# Side-chain replacements in a minibinder against a Brevibacillus sensor histidine kinase

The starting design was a 94-residue minibinder that laid three β-strands against a sheet of its target, a sensor histidine kinase from Brevibacillus. All structures and binding outcomes here were computed, and none was tested experimentally.

Target sequence, possibly a single domain: MHNAACLLGKLNQANERKIELKIDPDSNFRDIPAAIDRAQLIVILGNLLDNAMDAVLSPGAFAQEVTIFLLDMDEVLLIEVEDRGPGISRENAERVFELGFSTKAKPNHGYGLHLVQQAVAELHGNITHTGNPSGGTIFTVTLPKRSSHVADMKEREQR

Starting binder sequence: MKKGKKKARRYALRLVEKDGRKYLRLYLVLSIDDDDDSLIALTINLFLDEDDDDDDLYEELYEQMKEQFEENGIDEDFDEIFEDAKEFVKKALQ

The two are predicted to dock like this:
């Protein structure tokens, strides 16, 4: 429910800004484990989407399109946010997660991807990005679903 | 950036089409030096030129995937993943 409300808010924002924001229908996402803190997940999704929407409205964007892809990969949850913005230069590739980094000089800009990196780190996950072959950027996040083997061992020891 | 041998723990394949071009998108979850507590996400896009005959198509797929694995330091599982990718593409384009 709470993640759905965040996503609905972003869909409304995208519609008002004339951005096509969609969830890829091939997404396979059954349940979010209780071990994944929902507040951190909201920080990750919300800031990735804000970054993507800003990118597709910037000069040099290939299209005003943002796509979310969600995949349950057994041991991890994979979140992909793909934009058709101008992309990230090699010069900026390592800097996009720095606090205060932004190619747009506005208040509250330049903190979103840093917050994502912090939230991902707190969930023991990983975030990477690569160029979109159709123009733009693809961000990929993996979040562990807590090792079932470790959890099983701890339960056995406590009994 | 951590250095070390990267091994694919999980992967997934799907076909993506944008602007009339088709790509095989490979999602990889990698471990470093067999450390299962530290996993990395990687997304690789492999262009599929439908105008190529089968031999050229699979040769180009092989070379693109080899280049991406080398660039990302992925040392194992190439042959298994490539055979799966080839079979996936064969089904998707037939």
């Amino acid at each position: 429910m709470h993640n759905a409300a965040c996503l609905l808010g972003k869909l409304n924002q995208a519609n008002e800004r004339k951005i096509e924001l969609k969830i890829d229908p091939d997404s396979n996402f059954r349940d979010i484990p209780a071990a994944i803190d929902r507040a951190q997940l909201i920080v990750i999704l919300g800031n990735l989407l804000d970054n993507a929407m800003d990118a597709v409205l910037s000069p040099g964007a290939f299209a005003q399109e943002v796509t979310i892809f969600l995949l349950d990969m057994d041991e991890v949850l994979l979140i992909e946010v793909e934009d058709r913005g101008p992309g990230i230069s090699r010069e900026n590739a390592e800097r996009v997660f720095e606090l205060g980094f932004s190619t747009k000089a506005k208040p509250n800009h330049g903190y979103g991807l840093h917050l994502v990196q912090q939230a991902v780190a707190e969930l023991h996950g990983n975030i990477t990005h690569t160029g979109n072959p159709s123009g733009g950027t693809i961000f990929t996040v993996t979040l562990p679903k807590r090792s079932s083997h470790v959890a099983d061992m701890k339960e056995r020891e406590q009994r | 950036m951590k250095k070390g041998k990267k091994k694919a723990r999980r992967y997934a394949l799907r076909l993506v089409e944008k602007d009339g071009r088709k790509y095989l998108r490979l999602y990889l979850v990698l471990s470093i030096d067999d450390d299962d507590d530290s996993l990395i996400a990687l997304t690789i896009n492999l262009f599929l030129d439908e105008d190529d005959d089968d031999d050229d198509l699979y040769e180009e797929l092989y070379e693109q995937m080899k280049e991406q694995f080398e660039e990302n330091g992925i040392d194992e599982d190439f042959d298994e993943i490539f055979e799966d990718a080839k079979e996936f593409v064969k089904k998707a384009l037939q």

The target surface combined acidic residues with a nonpolar patch formed by Phe69, Leu71, Met73, Val76 and Leu78. The binder's first two strands met the acids with Arg10, Arg14 and Arg25, and the patch with Tyr27 and Val29. Its third strand made backbone hydrogen bonds through Ala41 to target Asn126 and Thr128, while binder Tyr23 and Asn45 rested on target Pro133.

Each design was made from, and compared with, the parent sequence, meaning the best one up to that point.

## 1. Tyr23Arg/Val29Thr

Both positions lay in the binder's second strand, where Tyr23 rested on target Pro133 and Val29 on target Met73 and Val76. The replacements greatly weakened predicted affinity and were dropped.

Arg23 still reached Pro133, but Thr29 held only Met73, and binder Asp19 lost its salt bridge to target Arg84. A hydroxyl may suit the nonpolar patch poorly, and arginine may cover proline less well than an aromatic ring does. Either could have caused the decline.

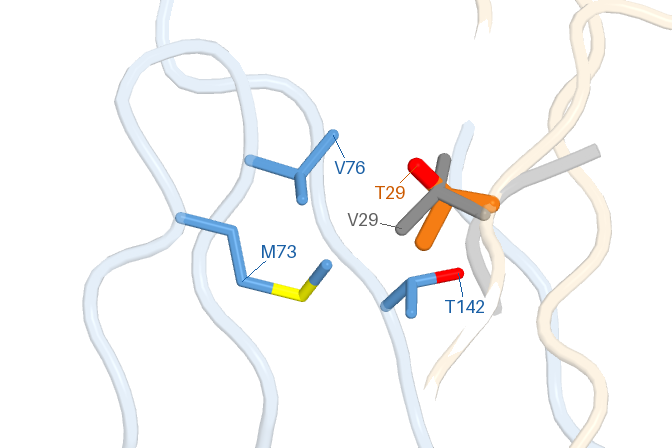
Val29Thr with target Met73, Val76 and Thr142, showing the old side chain in gray, the new one in orange and target residues in blue. These views use one predicted model apiece and draw its polar contacts as dashes; a bond that most other predictions lack is treated as absent in the text.

## 2. Arg10Ala/Ala12Ile

In the binder's first strand, Arg10 formed salt bridges with target Asp74 and Glu75, and Ala12 grazed target Leu71 and Met73. With these replacements, modelled binding was worse, and the parent sequence was kept.

Ile12 settled against Leu71 and Met73, whereas Ala10 gave up the acidic loop and only brushed Met73. Binder Arg14 also traded target Glu80 for Asp26. The added nonpolar packing may have been too little to offset the lost loop contacts.

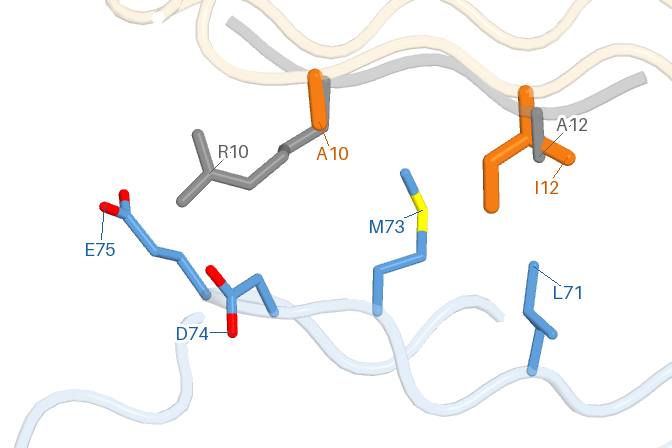
Arg10Ala/Ala12Ile with target Leu71, Met73, Asp74 and Glu75.

## 3. Asp19Ala/Asn45Glu

Asp19, in a binder loop, paired with target Arg84, and Asn45, in the third strand, lay against target Pro133. The prediction was a large reduction in binding, so neither replacement was retained.

Ala19 had no lasting target contact, and Glu45 remained on Pro133. Binder Lys18 gained contacts with target Glu82 and Asn132. Losing a salt bridge and adding an unpaired charge were both plausible costs.

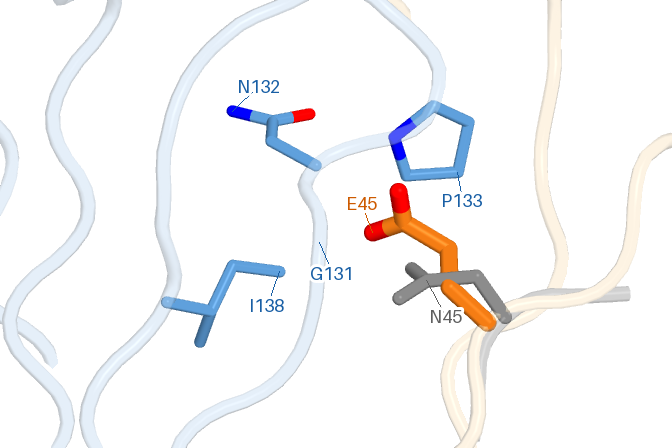
Asn45Glu with target Gly131, Asn132, Pro133 and Ile138.

## 4. Arg10Glu/Thr43Val

Binder Arg10 paired with target Asp74 and Glu75, while Thr43, in the third strand, hydrogen-bonded to target Thr140. This variant's predicted engagement with the target intensified, and it became the parent sequence.

Despite the nearby like charges, Glu10 lay against Met73, Asp74 and Glu75 and hydrogen-bonded to the backbone of the latter two. Binder Arg9 also came to rest on Glu75. Val43, similar in shape to threonine, met Thr140 through nonpolar contact. Backbone bonding may have outweighed charge repulsion, but the gain could not be assigned to either replacement.

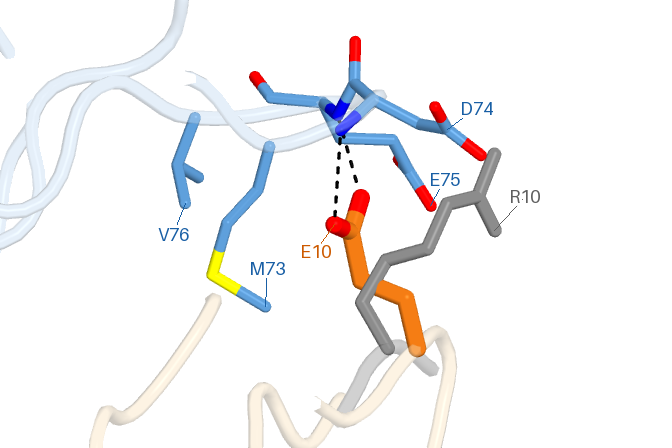
Arg10Glu with target Met73, Asp74, Glu75 and Val76.

## 5. Arg14Lys/Leu39Tyr

Arg14, in the binder's first strand, formed salt bridges with target Asp24 and Glu80 and leaned on Phe69. Leu39, in the third strand, only skimmed target Glu75, Val76 and Asn126. The replacements were expected to make binding about the same, and the parent sequence stood.

Lys14 kept arginine's partners. Tyr39 pressed against target Val76, Asn126 and Pro144 and hydrogen-bonded to the Thr142 backbone. Binder Lys18, however, now sat near the like charges of target Lys22 and Arg84, which may have cancelled any benefit.

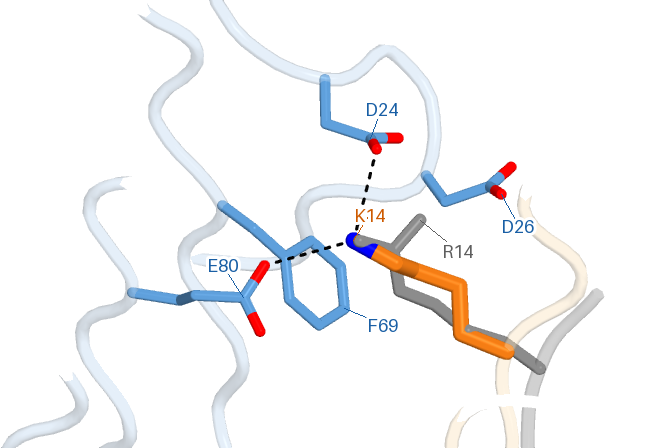
Arg14Lys with target Asp24, Asp26, Phe69 and Glu80.

## 6. Arg14His

Binder Arg14, which bridged target Asp24 and Glu80 beside Phe69, was replaced on its own. Predicted affinity improved, and His14 was carried forward with Glu10 and Val43.

His14 hydrogen-bonded to target Asp24 and Asp26 and rested on Asp26 and Phe69. The third strand's contacts changed too: binder Leu39 gained packing with target Val76 and backbone hydrogen bonds to Asn126 and Thr142, while binder Ala41 let go of Asn126 and Thr142. The compact polar ring probably fitted between the aspartates and the phenylalanine better than a long, flexible cation.

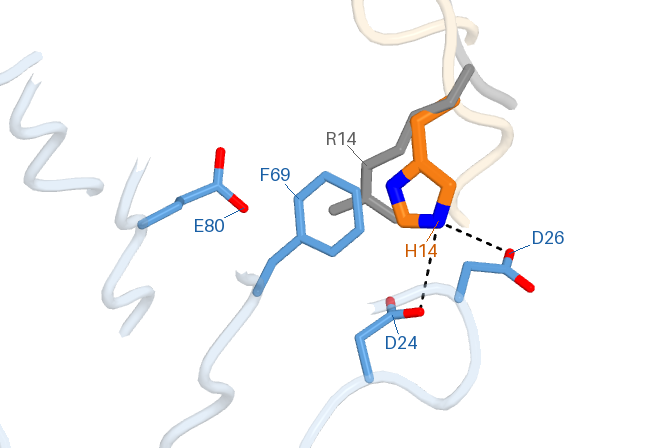
Arg14His with target Asp24, Asp26, Phe69 and Glu80.

## 7. Asn45Met/Gln68Phe

Binder Asn45 touched target Pro133, whereas Gln68, in the binder's helix, made no stable target contact. Computed binding was worse with this pair, which was discarded.

Met45 extended to target Ile138 as well as Pro133, and Phe68 stayed off the interface. Binder Val43 lost target Thr140, and binder Lys18 lost target Ser134. The longer side chain at position 45 may have disturbed neighbouring contacts, although an indirect effect of Phe68 could not be excluded.

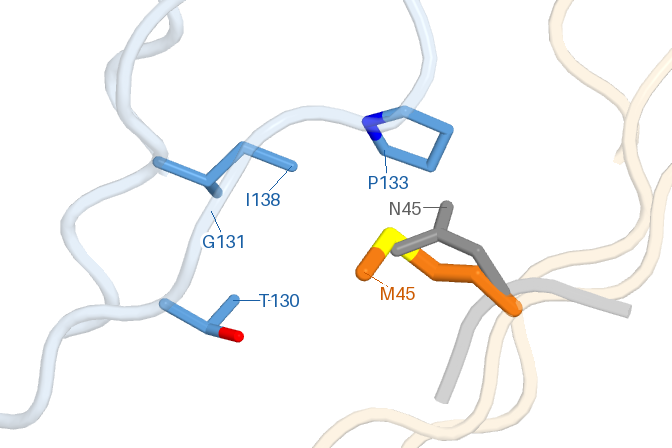
Asn45Met with target Thr130, Gly131, Pro133 and Ile138.

## 8. Leu39Ala/Asn45Trp

In the binder's third strand, Leu39 lay against target Val76 and made backbone hydrogen bonds to Asn126 and Thr142, while Asn45 met target Pro133. The prediction was sharply reduced binding, and the parent sequence was retained.

Ala39 kept only faint contact with Asn126 and Thr142, and Trp45 covered Pro133 and Ile138. Alanine can form the same backbone bonds as leucine, so their loss suggested that the strand was less well seated, through missing leucine packing, tryptophan's bulk, or both.

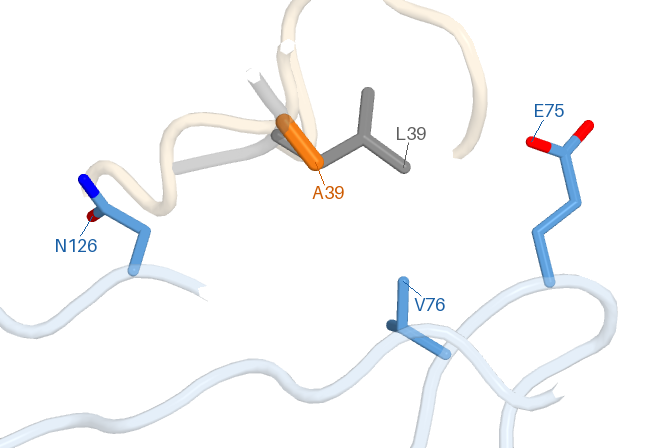
Leu39Ala with target Glu75, Val76 and Asn126.

## 9. Leu42Phe

Leu42 lay in the binder's third strand without any persistent target contact. The variant's predicted engagement remained roughly steady, and the replacement was not adopted.

Phe42 likewise stayed clear of the target. Side chains alternate between the faces of a strand, so this one probably pointed away from the interface. New contacts from binder Glu10 to the target Val76 backbone and from binder Ile40 to target Thr128 brought no evident benefit.

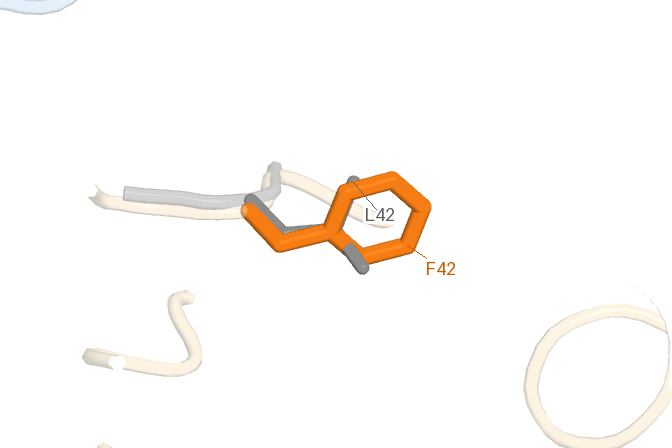
Leu42Phe, with no target residue near enough to be drawn.

## 10. Glu10Gly/Asn45Ser

Binder Glu10 held the target loop from Met73 to Glu75 through packing and hydrogen bonds, and binder Asn45 lay on target Pro133. These replacements were expected to make binding weaker and were set aside.

Ser45 preserved the Pro133 contact, but Gly10 only grazed Met73. Losing the hold on this loop, as with Ala10 in design 2, was a likely cost, and glycine may also have loosened the strand. A contribution from Ser45 remained possible.

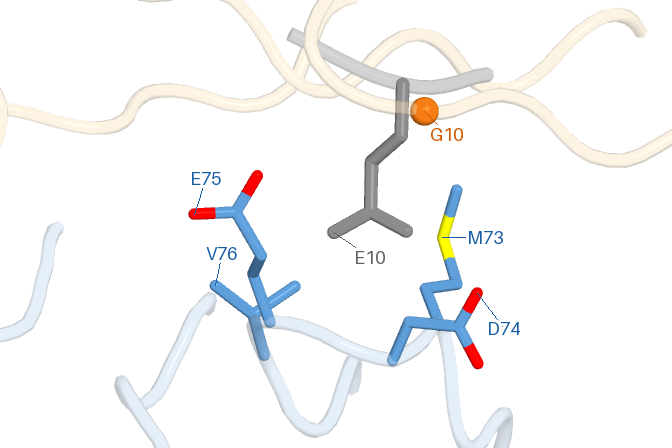
Glu10Gly with target Met73, Asp74, Glu75 and Val76.

## 11. His14Lys

Binder His14 hydrogen-bonded to target Asp24 and Asp26 and rested on Phe69. Replacing it weakened predicted affinity, so histidine stayed.

Lys14 formed salt bridges with target Asp24 and Glu80 and touched Phe69, as arginine had, while binder Leu39 lost its packing and backbone bonds. This largely reversed the changes of design 6, suggesting that fit mattered more than full positive charge at this position.

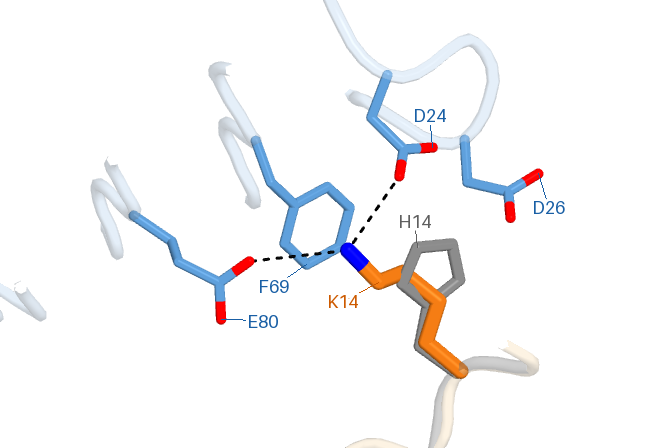
His14Lys with target Asp24, Asp26, Phe69 and Glu80.

## 12. Asp37Glu/Val43Ala

Asp37, in a binder loop, hydrogen-bonded to target Ser148, and binder Val43 sat against target Thr140. Modelled binding was worse under these replacements, and neither was kept.

Glu37 found no steady partner, and Ala43 was only marginally in contact with target Thr130 and Thr140. Binder Leu39 also lost target Val76 and Thr142. Glutamate may have been too long for the serine contact and alanine too short to pack, but the effects could not be separated.

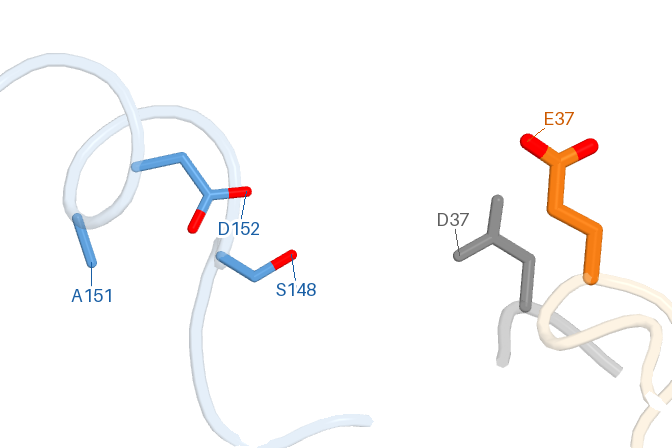
Asp37Glu with target Ser148, Ala151 and Asp152.

## 13. Tyr11His/Asn45Gln

Tyr11, in the binder's first strand, brushed target Met73, while binder Asn45 rested on target Pro133. The prediction was reduced binding, and the parent sequence was unchanged.

His11 was just as peripheral as tyrosine. Gln45 kept Pro133 and added a hydrogen bond to the target Gly131 backbone, but binder Leu39 lost its packing and backbone bonds. The longer amide may have gained a local bond at the expense of the strand's other end, though His11 could also have contributed.

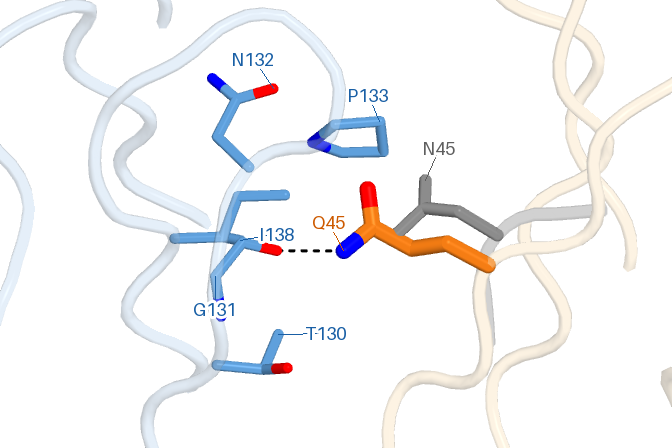
Asn45Gln with target Thr130, Gly131, Asn132, Pro133 and Ile138.

## 14. Tyr11Ile/His14Ala

Binder Tyr11 made slight contact with target Met73, and His14 engaged target Asp24, Asp26 and Phe69. Predicted engagement faded greatly in this variant, which was not taken further.

Neither Ile11 nor Ala14 kept a stable target contact. Removing histidine's hydrogen bonds and packing was the more obvious cost, although the replacement at position 11 might have affected the binder's own fold.

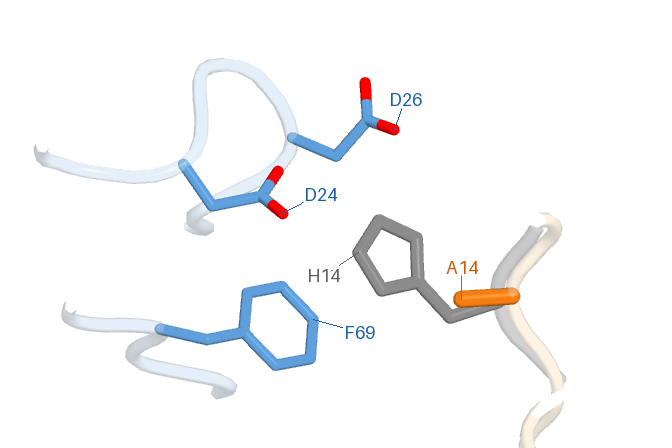
His14Ala with target Asp24, Asp26 and Phe69.

## 15. His14Lys/Asn45Gln

Binder His14 lay against target Asp24, Asp26 and Phe69, and binder Asn45 against target Pro133. Together the replacements were expected to make binding much weaker, and both were dropped.

Lys14 formed salt bridges with both aspartates and Gln45 bonded to the target Gly131 backbone, yet binder Leu39 again lost its hold. The decline exceeded that for His14Lys alone, suggesting that Gln45 carried a cost of its own.

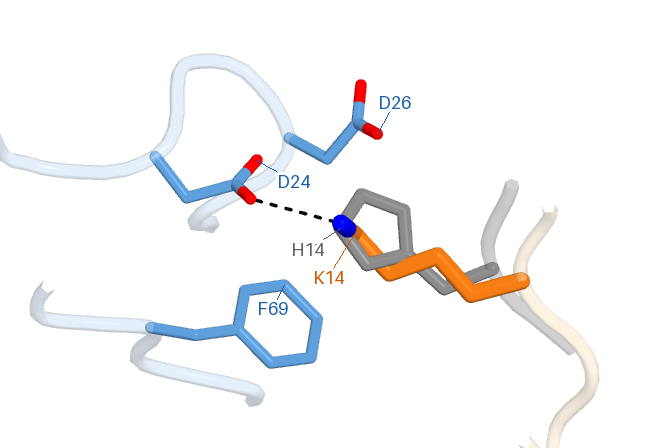
His14Lys with target Asp24, Asp26 and Phe69.

## The final design

The best design overall was design 6, carrying Arg10Glu/Arg14His/Thr43Val. Its predicted binding was far better than that of the starting design, and its interface was modelled with confidence.

Final binder sequence: MKKGKKKAREYALHLVEKDGRKYLRLYLVLSIDDDDDSLIALVINLFLDEDDDDDDLYEELYEQMKEQFEENGIDEDFDEIFEDAKEFVKKALQ

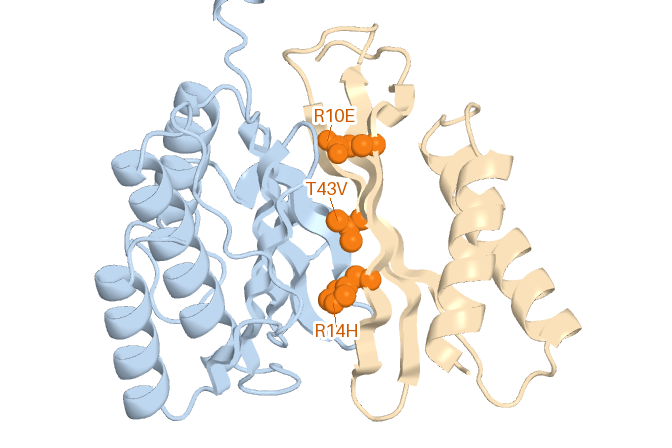
The whole final complex, with the target in pale blue, the binder in pale orange and side chains that differ from the start as orange spheres.

## What the predictions favored

The clearest preference was at binder position 14, where histidine, combining hydrogen bonds to target Asp24 and Asp26 with packing on Phe69, outperformed arginine and lysine. With less certainty, because they were changed in pairs, the predictions favored a side chain at position 10 able to bond to the backbone of the target's acidic loop, such as glutamate, and valine at position 43 against target Thr140.

The favored design covered the target's nonpolar patch with Tyr27, Val29 and Leu39, and paired its third strand with the target backbone through Leu39 and Ala41. It kept Tyr23 and Asn45 on target Pro133, and Asp37 bonded to target Ser148. Its salt bridges ran from binder Arg9 to target Glu75, Lys18 to Glu65, Asp19 to Arg84, and Arg25 to Glu80 and Glu82.

The predictions argued against stripping side chains at binder positions 10, 14, 19, 39 or 43, making position 29 polar, or replacing Asn45, although each was tried only alongside another replacement. Overall, they favored close fit and a well-seated third strand over simply adding positive charge or bulk against this acidic surface.